# Fitting an antibody around a proline on a plasmid maintenance killer protein

A loop proline, followed by a glycine and flanked by helices, is the landmark of this site. The target is the plasmid maintenance system killer protein from an unclassified Candidatus Hydrogenedentes, and the binder is an antibody Fv.

Target: MHVEFANKTLREFYEDWKKVRRKWGNVVARKYVERINIIKSVRDFEELQLLPGLGVHKLIGDRKGSWAMKLTGQHRLIFSIQQEQFEIVLVEEVSKHYDG

Starting Fv: VH: DVQLQESGPSLVKPSQTLSLTCSVTGDISDIDYWSWIRKFPGNRLEYMGFVEHGRGYFYNPSLKSRISITRDTSKNQYYLDLNSVTTEDTATYYCANGDDNYWGQGTLVTVSA VL: DIVLTQSPATLSVTPGNSVSLSCRASQSIGIFLHWYQQKSHESPRLLIKYASFTDSGIPSRFSGSGSGTDFTLSINSVETEDFGMYFCQQVLRLSMTFGGGTKLEIK

The predicted pose of the binder on its target:
């Protein structure tokens, strides 16, 4: 799938994950790059949802229209599907999950 | 500091059910699914299936009529049942976590009359 | 099923030299390939995830490359502890499959 980033910071963190180690720690930073590479390598969103261990699910409430996948037990990658016919993923946020 | 250990019989007769337990200790908060893998004589590895929180189970199609993978989350135990075994099911059996970076020591199961 | 063909079947190397191990998939699997090491009487050890992402705690002399159908595991300056079996695994399809392995042995 094609990947775009909501802001310059999220793109820079993907391109040079060592810059983000201090903010997210090594595990989250490595998982961030890993998950984006996975998204870039699948053909479409259906294939992404079939992969095991990612925990891909649709968000509800005030984040309606966005999706999440697991980075760690504590952190999630938040994204949306921008152009349905081309399966473009917009990376929106790395969110911390407090309930565990 | 996640540890997995397989336990069960080392010898099973043909036509019986092979039953193994994977006991897990340590921090599993990042682990979403657990797999069973076996290694045949001659170094051939086969992925048998997994159990995943939320998705449920996946079984290798070559085994799907014979295999069951279950869990007891209160005991942190994961189970393999393989029905109607033959001598071709003789192998070393491993449990592993969903990222496949933690493996048990393996347990050799021989299927023999 | 996706067939993974590893070559060579056996690779003899003098410690200190560098080697490359090949894994070829019967159809494109993108980056969805893992590499494992298994020494005698030990469990498999994950080295590389998703073609090129080194697992935590793996020595920097190990690296992975490739995508689609052709994948390479490289070991720079082989150490005596590196001898053993190496396996690739496809992880694109839920019916995951392993290659037949490459034995790395001392020359």
């Amino acid at each position: 799938m094609h990947v775009e980033f909501a802001n310059k910071t999220l793109r820079e963190f993907y391109e040079d994950w060592k810059k983000v180690r201090r903010k997210w720690g090594n595990v989250v930073a490595r998982k961030y790059v890993e998950r984006i590479n996975i998204i870039k390598s699948v053909r479409d969103f259906e294939e992404l949802q079939l992969l095991p261990g990612l925990g891909v699910h649709k968000l509800i409430g005030d984040r309606k229209g966005s999706w999440a996948m697991k980075l760690t037990g504590q952190h999630r990658l938040i994204f949306s599907i921008q152009q349905e016919q081309f399966e473009i993923v917009l990376v929106e946020e790395v969110s911390k999950h407090y309930d565990g | 500091d996640v540890q997995l250990q397989e336990s069960g019989p080392s010898l099973v007769k043909p036509s019986q059910t092979l039953s193994l337990t994977c006991s897990v200790t340590g921090d599993i908060s990042d682990i979403d699914y657990w797999s069973w893998i076996r290694k045949f004589p001659g170094n051939r590895l086969e992925y048998m299936g997994f159990v995943e929180h939320g998705r449920g189970y996946f079984y290798n199609p070559s085994l799907k009529s014979r295999i069951s993978i279950t869990r007891d989350t209160s005991k942190n135990q994961y189970y393999l049942d393989l029905n109607s075994v033959t001598t071709e099911d003789t192998a070393t059996y491993y449990c592993a976590n969903g990222d496949d970076n933690y493996w048990g020591q393996g347990t050799l199961v021989t299927v023999s009359a | 099923d996706i067939v993974l063909t590893q070559s060579p079947a056996t690779l003899s190397v003098t410690p200190g030299n560098s080697v490359s191990l090949s894994c070829r998939a019967s159809q494109s699997i993108g980056i969805f390939l893992h590499w494992y090491q298994q020494k005698s009487h030990e469990s498999p050890r994950l080295l590389i995830k998703y073609a090129s992402f080194t697992d935590s705690g793996i020595p920097s002399r190990f690296s992975g490359s490739g995508s689609g159908t052709d994948f390479t595991l490289s070991i720079n300056s082989v150490e005596t502890e590196d001898f053993g079996m190496y396996f690739c695994q496809q992880v694109l399809r839920l019916s995951m499959t392993f290659g037949g392995g490459t034995k790395l042995e001392i020359k």

Numbering is sequential along each chain. All structures and binding effects here are computed predictions, not experimental findings.

That proline is target P52, initially touched by heavy-chain Y33, F50 and E52 and light-chain L94 and M96. Each candidate is built on and compared with the incumbent, the best design so far.

## 1. Heavy-chain Y33→F + light-chain G30→Y

Y33 in CDR-H1 rests against target P52 and G53, while G30 in CDR-L1 has no steady contact. The candidate is far inferior by the score. The model cannot place it reliably, so no contacts explain why.

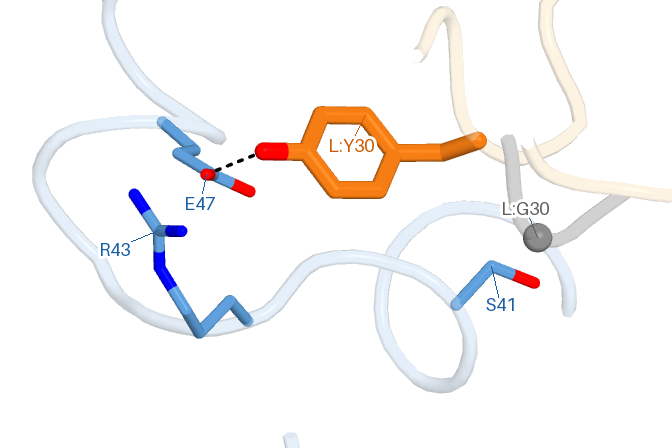
Light-chain G30→Y near target S41, R43 and E47, with old side chains gray, new ones orange and target residues blue. Only one of the repeated predictions is pictured each time, with dashes for its possible hydrogen bonds; a bond that most other predictions lack is treated as absent in the text.

## 2. Heavy-chain D99→P + light-chain F32→W + D55→L

D99 (CDR-H3) forms a salt bridge with target K31, F32 (CDR-L1) covers target I38, S41, V42 and L51, and D55 (CDR-L2) grazes target R30. This combination proves far inferior, with no dependable pose. Tryptophan may be too bulky, or proline may distort its loop.

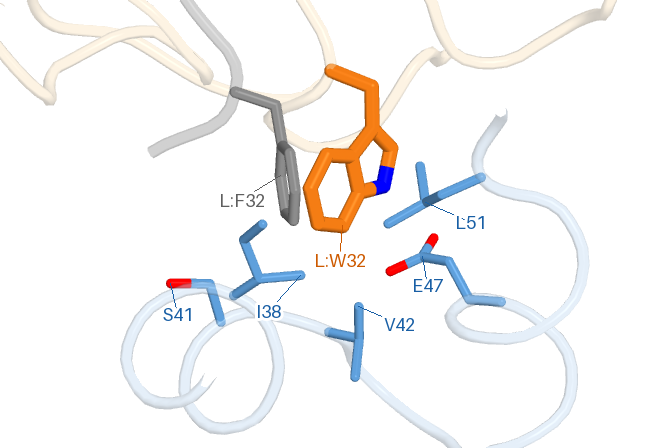
Light-chain F32→W beside target I38, S41, V42, E47 and L51.

## 3. Light-chain G30→Y + F32→L

G30 offers the target no steady contact, and F32 lies on the patch around target I38. The pair is superior by the score and becomes the incumbent.

Y30 lies across target S41, V42, R43 and E47, hydrogen bonding to E47, while L32 keeps I38 and L51. Two heavy-chain hydrogen bonds to the target backbone disappear. Plausibly the smaller leucine makes room for tyrosine, which was part of the inferior first candidate when F32 was still present.

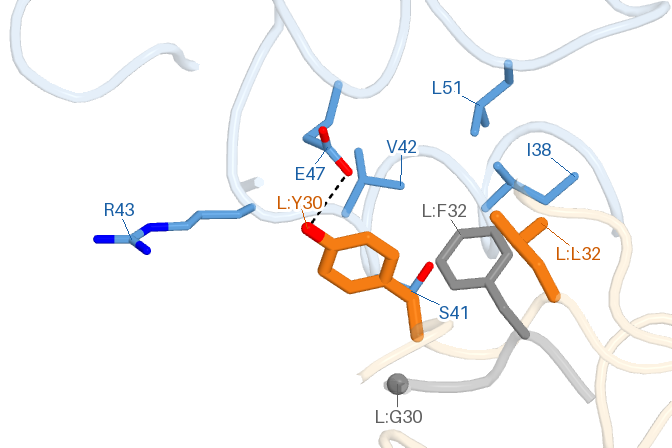
Light-chain G30→Y + F32→L with target I38, S41, V42, R43, E47 and L51.

## 4. Light-chain L32→N + F53→L + D55→S

L32 touches target I38 and L51. In CDR-L2, F53 lies along target helix residues V33, E34 and N37, and D55 brushes target R30. The result is far inferior, and its placement is uncertain. Putting a polar amide against hydrophobic residues and removing a ring could both be costly.

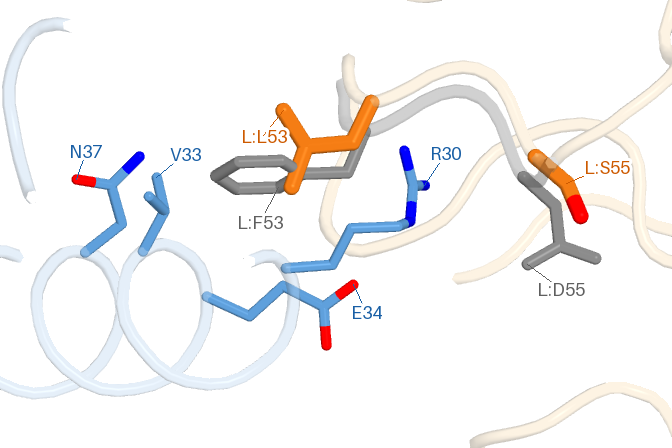
Light-chain F53→L + D55→S near target R30, V33, E34 and N37.

## 5. Heavy-chain Y33→F + D99→V

In this incumbent, Y33 only skims target G53, and D99 only skims target K31 and R35. By the score, the candidate is inferior. F33 settles against G53, but V99 finds no steady partner, so the charge may be lost for little return.

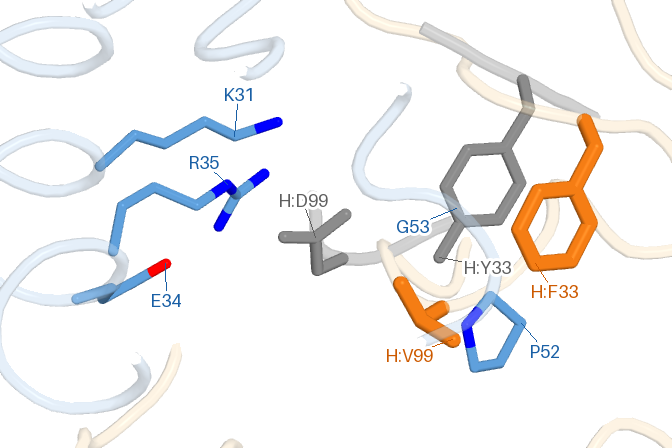
Heavy-chain Y33→F + D99→V with target K31, E34, R35, P52 and G53.

## 6. Light-chain F53→Q + R93→A

F53 covers the helix around target E34, and R93 (CDR-L3) pairs with target E47. Changing both gives a far inferior design without a trustworthy pose. The ring and the salt bridge go together, so neither can be blamed alone.

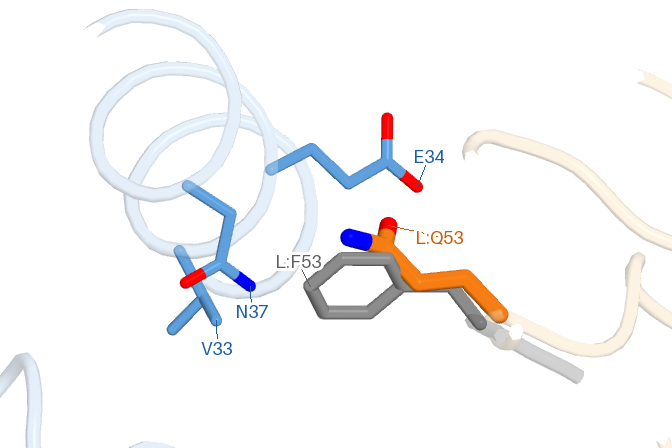
Light-chain F53→Q beside target V33, E34 and N37.

## 7. Heavy-chain D30→S + light-chain Y50→F

D30 (CDR-H1) leans on target T72, and Y50 (CDR-L2) on target E34 and I38. The score rates this candidate far inferior.

F50 keeps both partners, whereas S30 merely brushes target G73. Light-chain contacts with target N37, R43 and P52 also go. Serine may be too short, though the missing tyrosine hydroxyl could matter too.

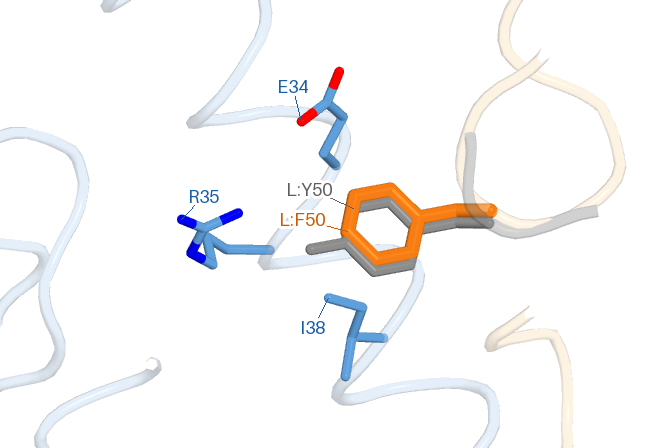
Light-chain Y50→F with target E34, R35 and I38.

## 8. Heavy-chain Y33→W + E52→F

Y33 grazes target G53, and E52 (CDR-H2) now makes a salt bridge with target K70. The candidate comes out far inferior and cannot be positioned with confidence. Two larger aromatics may crowd the target loop while sacrificing a charge pair.

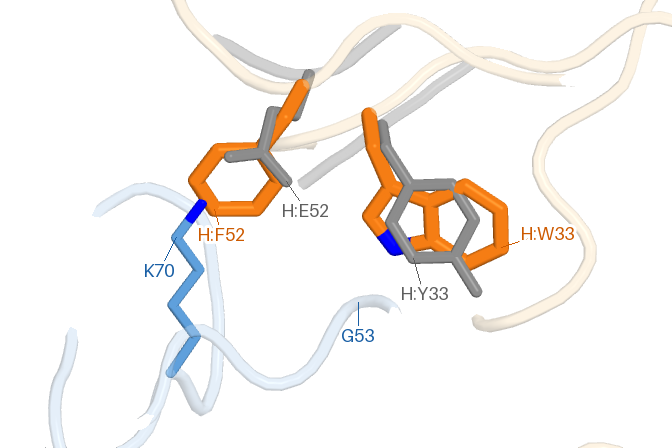
Heavy-chain Y33→W + E52→F near target G53 and K70.

## 9. Heavy-chain D30→E + Y33→F + light-chain L94→P

D30 touches target T72, Y33 skims target G53, and L94 (CDR-L3) sits against target P52. Superior by the score, this trio takes over as incumbent.

E30 contacts target T72 and G73 and hydrogen bonds to the backbone of G73 and Q74, probably helped by its extra methylene. F33 covers P52 and G53, while P94 only brushes P52. Y33→F also appeared in inferior candidates, so its own contribution is unclear.

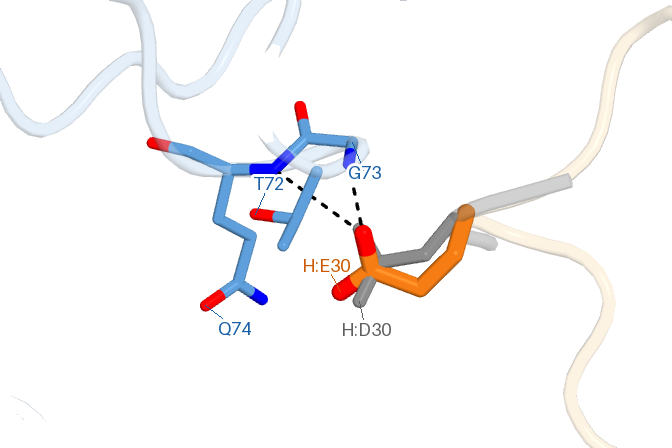
Heavy-chain D30→E beside target T72, G73 and Q74.

## 10. Heavy-chain I28→T + light-chain T54→L + M96→L

I28 (CDR-H1) has no steady partner, T54 (CDR-L2) grazes target R30, and M96 (CDR-L3) contacts target P52. The score is essentially level, and the incumbent stays. T28 and L54 remain peripheral and L96 eases away from P52, suggesting some tolerance at these positions.

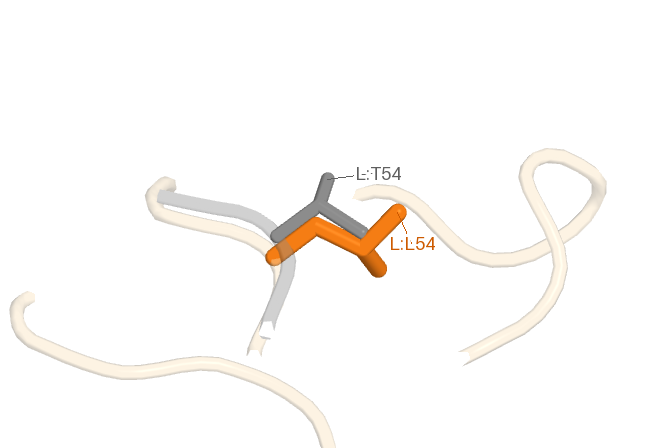
Light-chain T54→L, with no target residue close enough to draw.

## 11. Light-chain D55→E + M96→L

D55 makes no lasting contact, while M96 rests on target P52. The candidate roughly ties with the incumbent, which is kept.

E55 approaches the like charge of target E34, and L96 again loosens from P52. Hydrogen bonds gained from heavy-chain E52 to target G53 and light-chain Y30 to target E47 may compensate.

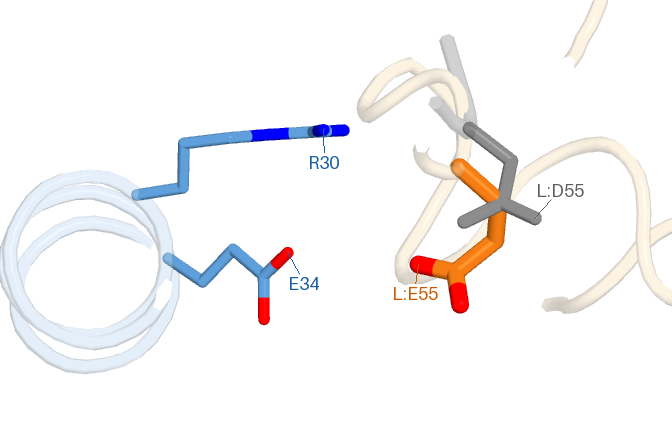
Light-chain D55→E near target R30 and E34.

## 12. Heavy-chain N101→G + light-chain T54→L

N101 (CDR-H3) has no steady target contact, and T54 just reaches target R30. This pair is inferior by the score.

The L54 backbone hydrogen bonds to R30 and G101 stays unengaged, so the contacts explain little. Since T54→L was tolerated in candidate 10, glycine loosening CDR-H3 is a reasonable suspicion.

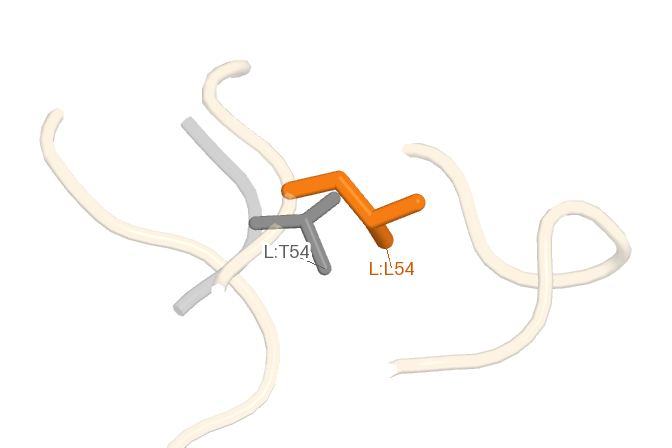
Light-chain T54→L, without any target residue in drawing range.

## 13. Light-chain I31→L + F53→L

I31 (CDR-L1) fits against target N37, I38 and S41, next to the stretch F53 covers. The outcome is far inferior, with no reliable pose. Both replacements are hydrophobic, which suggests that shape matters on this helix.

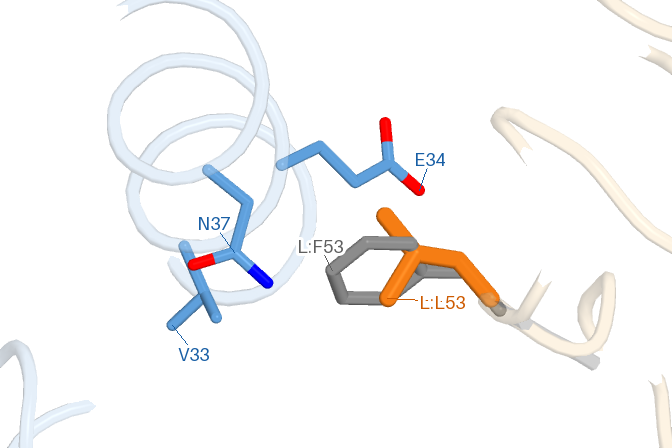
Light-chain F53→L with target V33, E34 and N37.

## 14. Heavy-chain G98→I + D99→V

In CDR-H3, G98 has no steady contact and D99 barely reaches target K31. The score finds this candidate superior, making it the incumbent.

V99 now meets target G53, and heavy-chain D100 gains a salt bridge with target K70. Heavy-chain E52 and R55 add hydrogen bonds to the target backbone, although light-chain R93 loses target E47. I98 has no steady contact itself but may reshape the loop, since V99 found no partner in candidate 5.

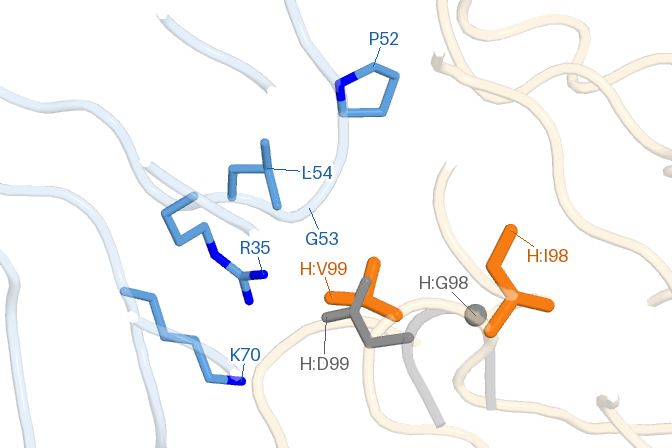
Heavy-chain G98→I + D99→V with target R35, P52, G53, L54 and K70.

## 15. Heavy-chain E52→D + light-chain F53→Y

E52 hydrogen bonds to the target G53 backbone, and F53 spans target V33, E34 and N37. The candidate is far inferior.

D52, apparently too short, loses steady contact, and heavy-chain D32 loses its salt bridge with target K70. Y53 keeps E34 and hydrogen bonds to N37 but gives up V33.

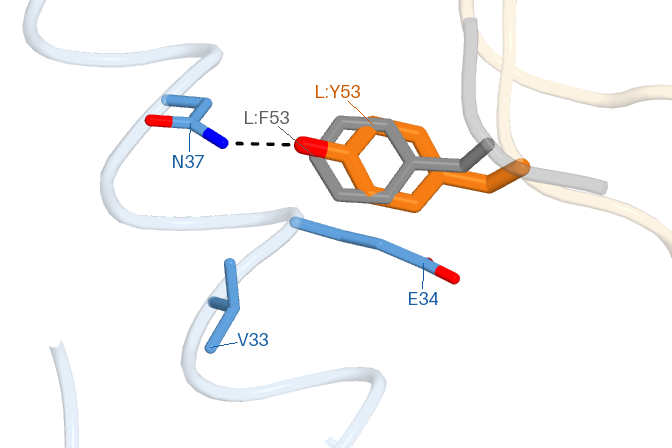
Light-chain F53→Y beside target V33, E34 and N37.

## 16. Heavy-chain R55→N + light-chain L32→Y + R93→G

R55 (CDR-H2) hydrogen bonds to the backbone of target Q49 and V56, L32 contacts target I38 and L51, and R93 grazes target P52. By the score, this set is far inferior.

The pose shifts. N55 and G93 have no steady contacts, Y32 trades I38 for P52, and heavy-chain F33 leaves P52 and G53. Losing arginine's reach while adding bulk may displace the Fv.

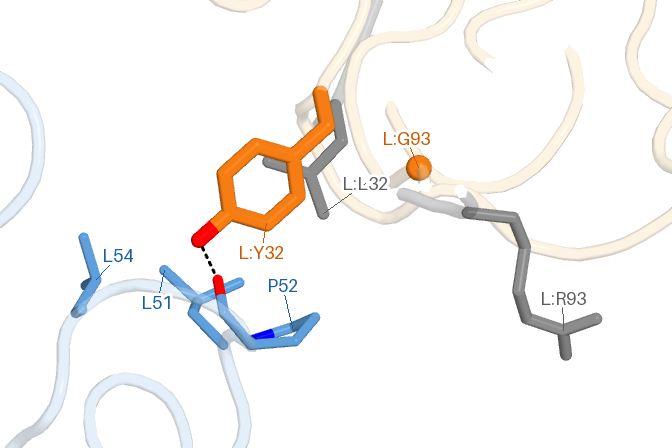
Light-chain L32→Y + R93→G near target L51, P52 and L54.

## 17. Heavy-chain D32→W + R55→Y + light-chain I31→T

D32 (CDR-H1) pairs with target K70, R55 holds the target backbone, and I31 touches target N37, I38 and S41. The candidate ranks as inferior.

W32 spreads over target K70, T72 and G73 and hydrogen bonds to the G53 backbone. Y55 merely grazes target H57, and T31 keeps only S41, adding a hydrogen bond. These gains seemingly cannot repay the lost salt bridge, arginine bonds and helix packing.

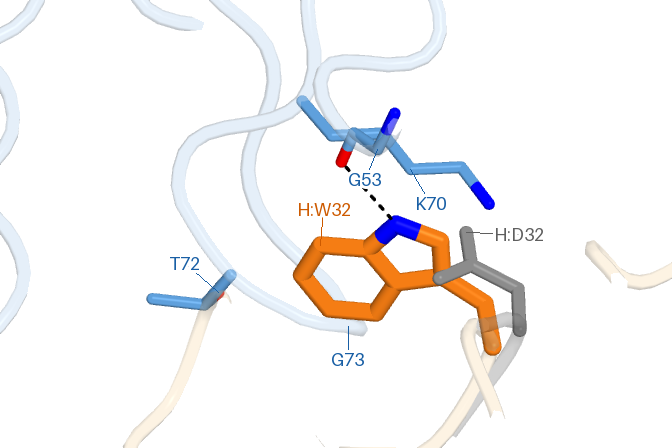
Heavy-chain D32→W with target G53, K70, T72 and G73.

## What this target wants

Candidate 14 is the best overall, far superior to the start by the score, with a confidently predicted interface. It carries heavy-chain D30→E + Y33→F + G98→I + D99→V and light-chain G30→Y + F32→L + L94→P.

Final Fv: VH: DVQLQESGPSLVKPSQTLSLTCSVTGDISEIDFWSWIRKFPGNRLEYMGFVEHGRGYFYNPSLKSRISITRDTSKNQYYLDLNSVTTEDTATYYCANIVDNYWGQGTLVTVSA VL: DIVLTQSPATLSVTPGNSVSLSCRASQSIYILLHWYQQKSHESPRLLIKYASFTDSGIPSRFSGSGSGTDFTLSINSVETEDFGMYFCQQVLRPSMTFGGGTKLEIK

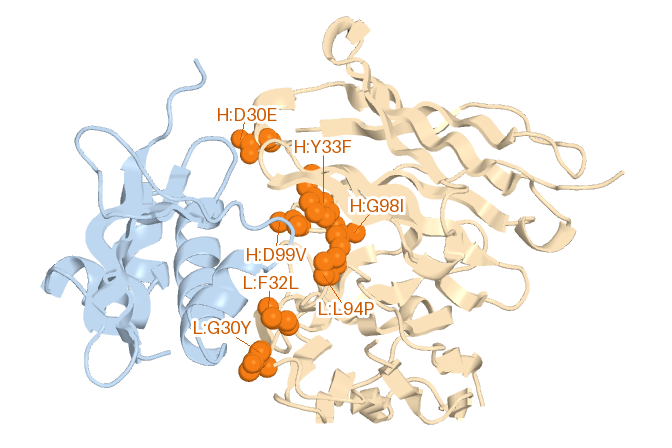
The final complex, with the target pale blue, the binder pale orange and changed side chains as orange spheres.

No change was tested alone, so the evidence concerns combinations. Around target P52 and G53, the predictions favor a nonpolar cradle of heavy-chain F33, F50 and V99, supported by I98, with light-chain P94 and M96, where leucine is also tolerated.

They favor long polar side chains for reaching the target backbone: heavy-chain E30 for G73, E52 for G53, and R55 for Q49 and V56. Charges pair up through heavy-chain D32 and D100 at target K70, D100 also at target K31, and light-chain K49 at target E34.

Along the target's helices, the model prefers closely fitting hydrophobic and aromatic residues: light-chain I31, L32, Y50 and F53, plus Y30 with its hydrogen bond to target E47.

The predictions argue against shortening the heavy-chain residues at 30, 52 and 55, putting tryptophan, tyrosine or asparagine at light-chain 32, and replacing light-chain I31 or F53. Every candidate that does so is inferior by the score.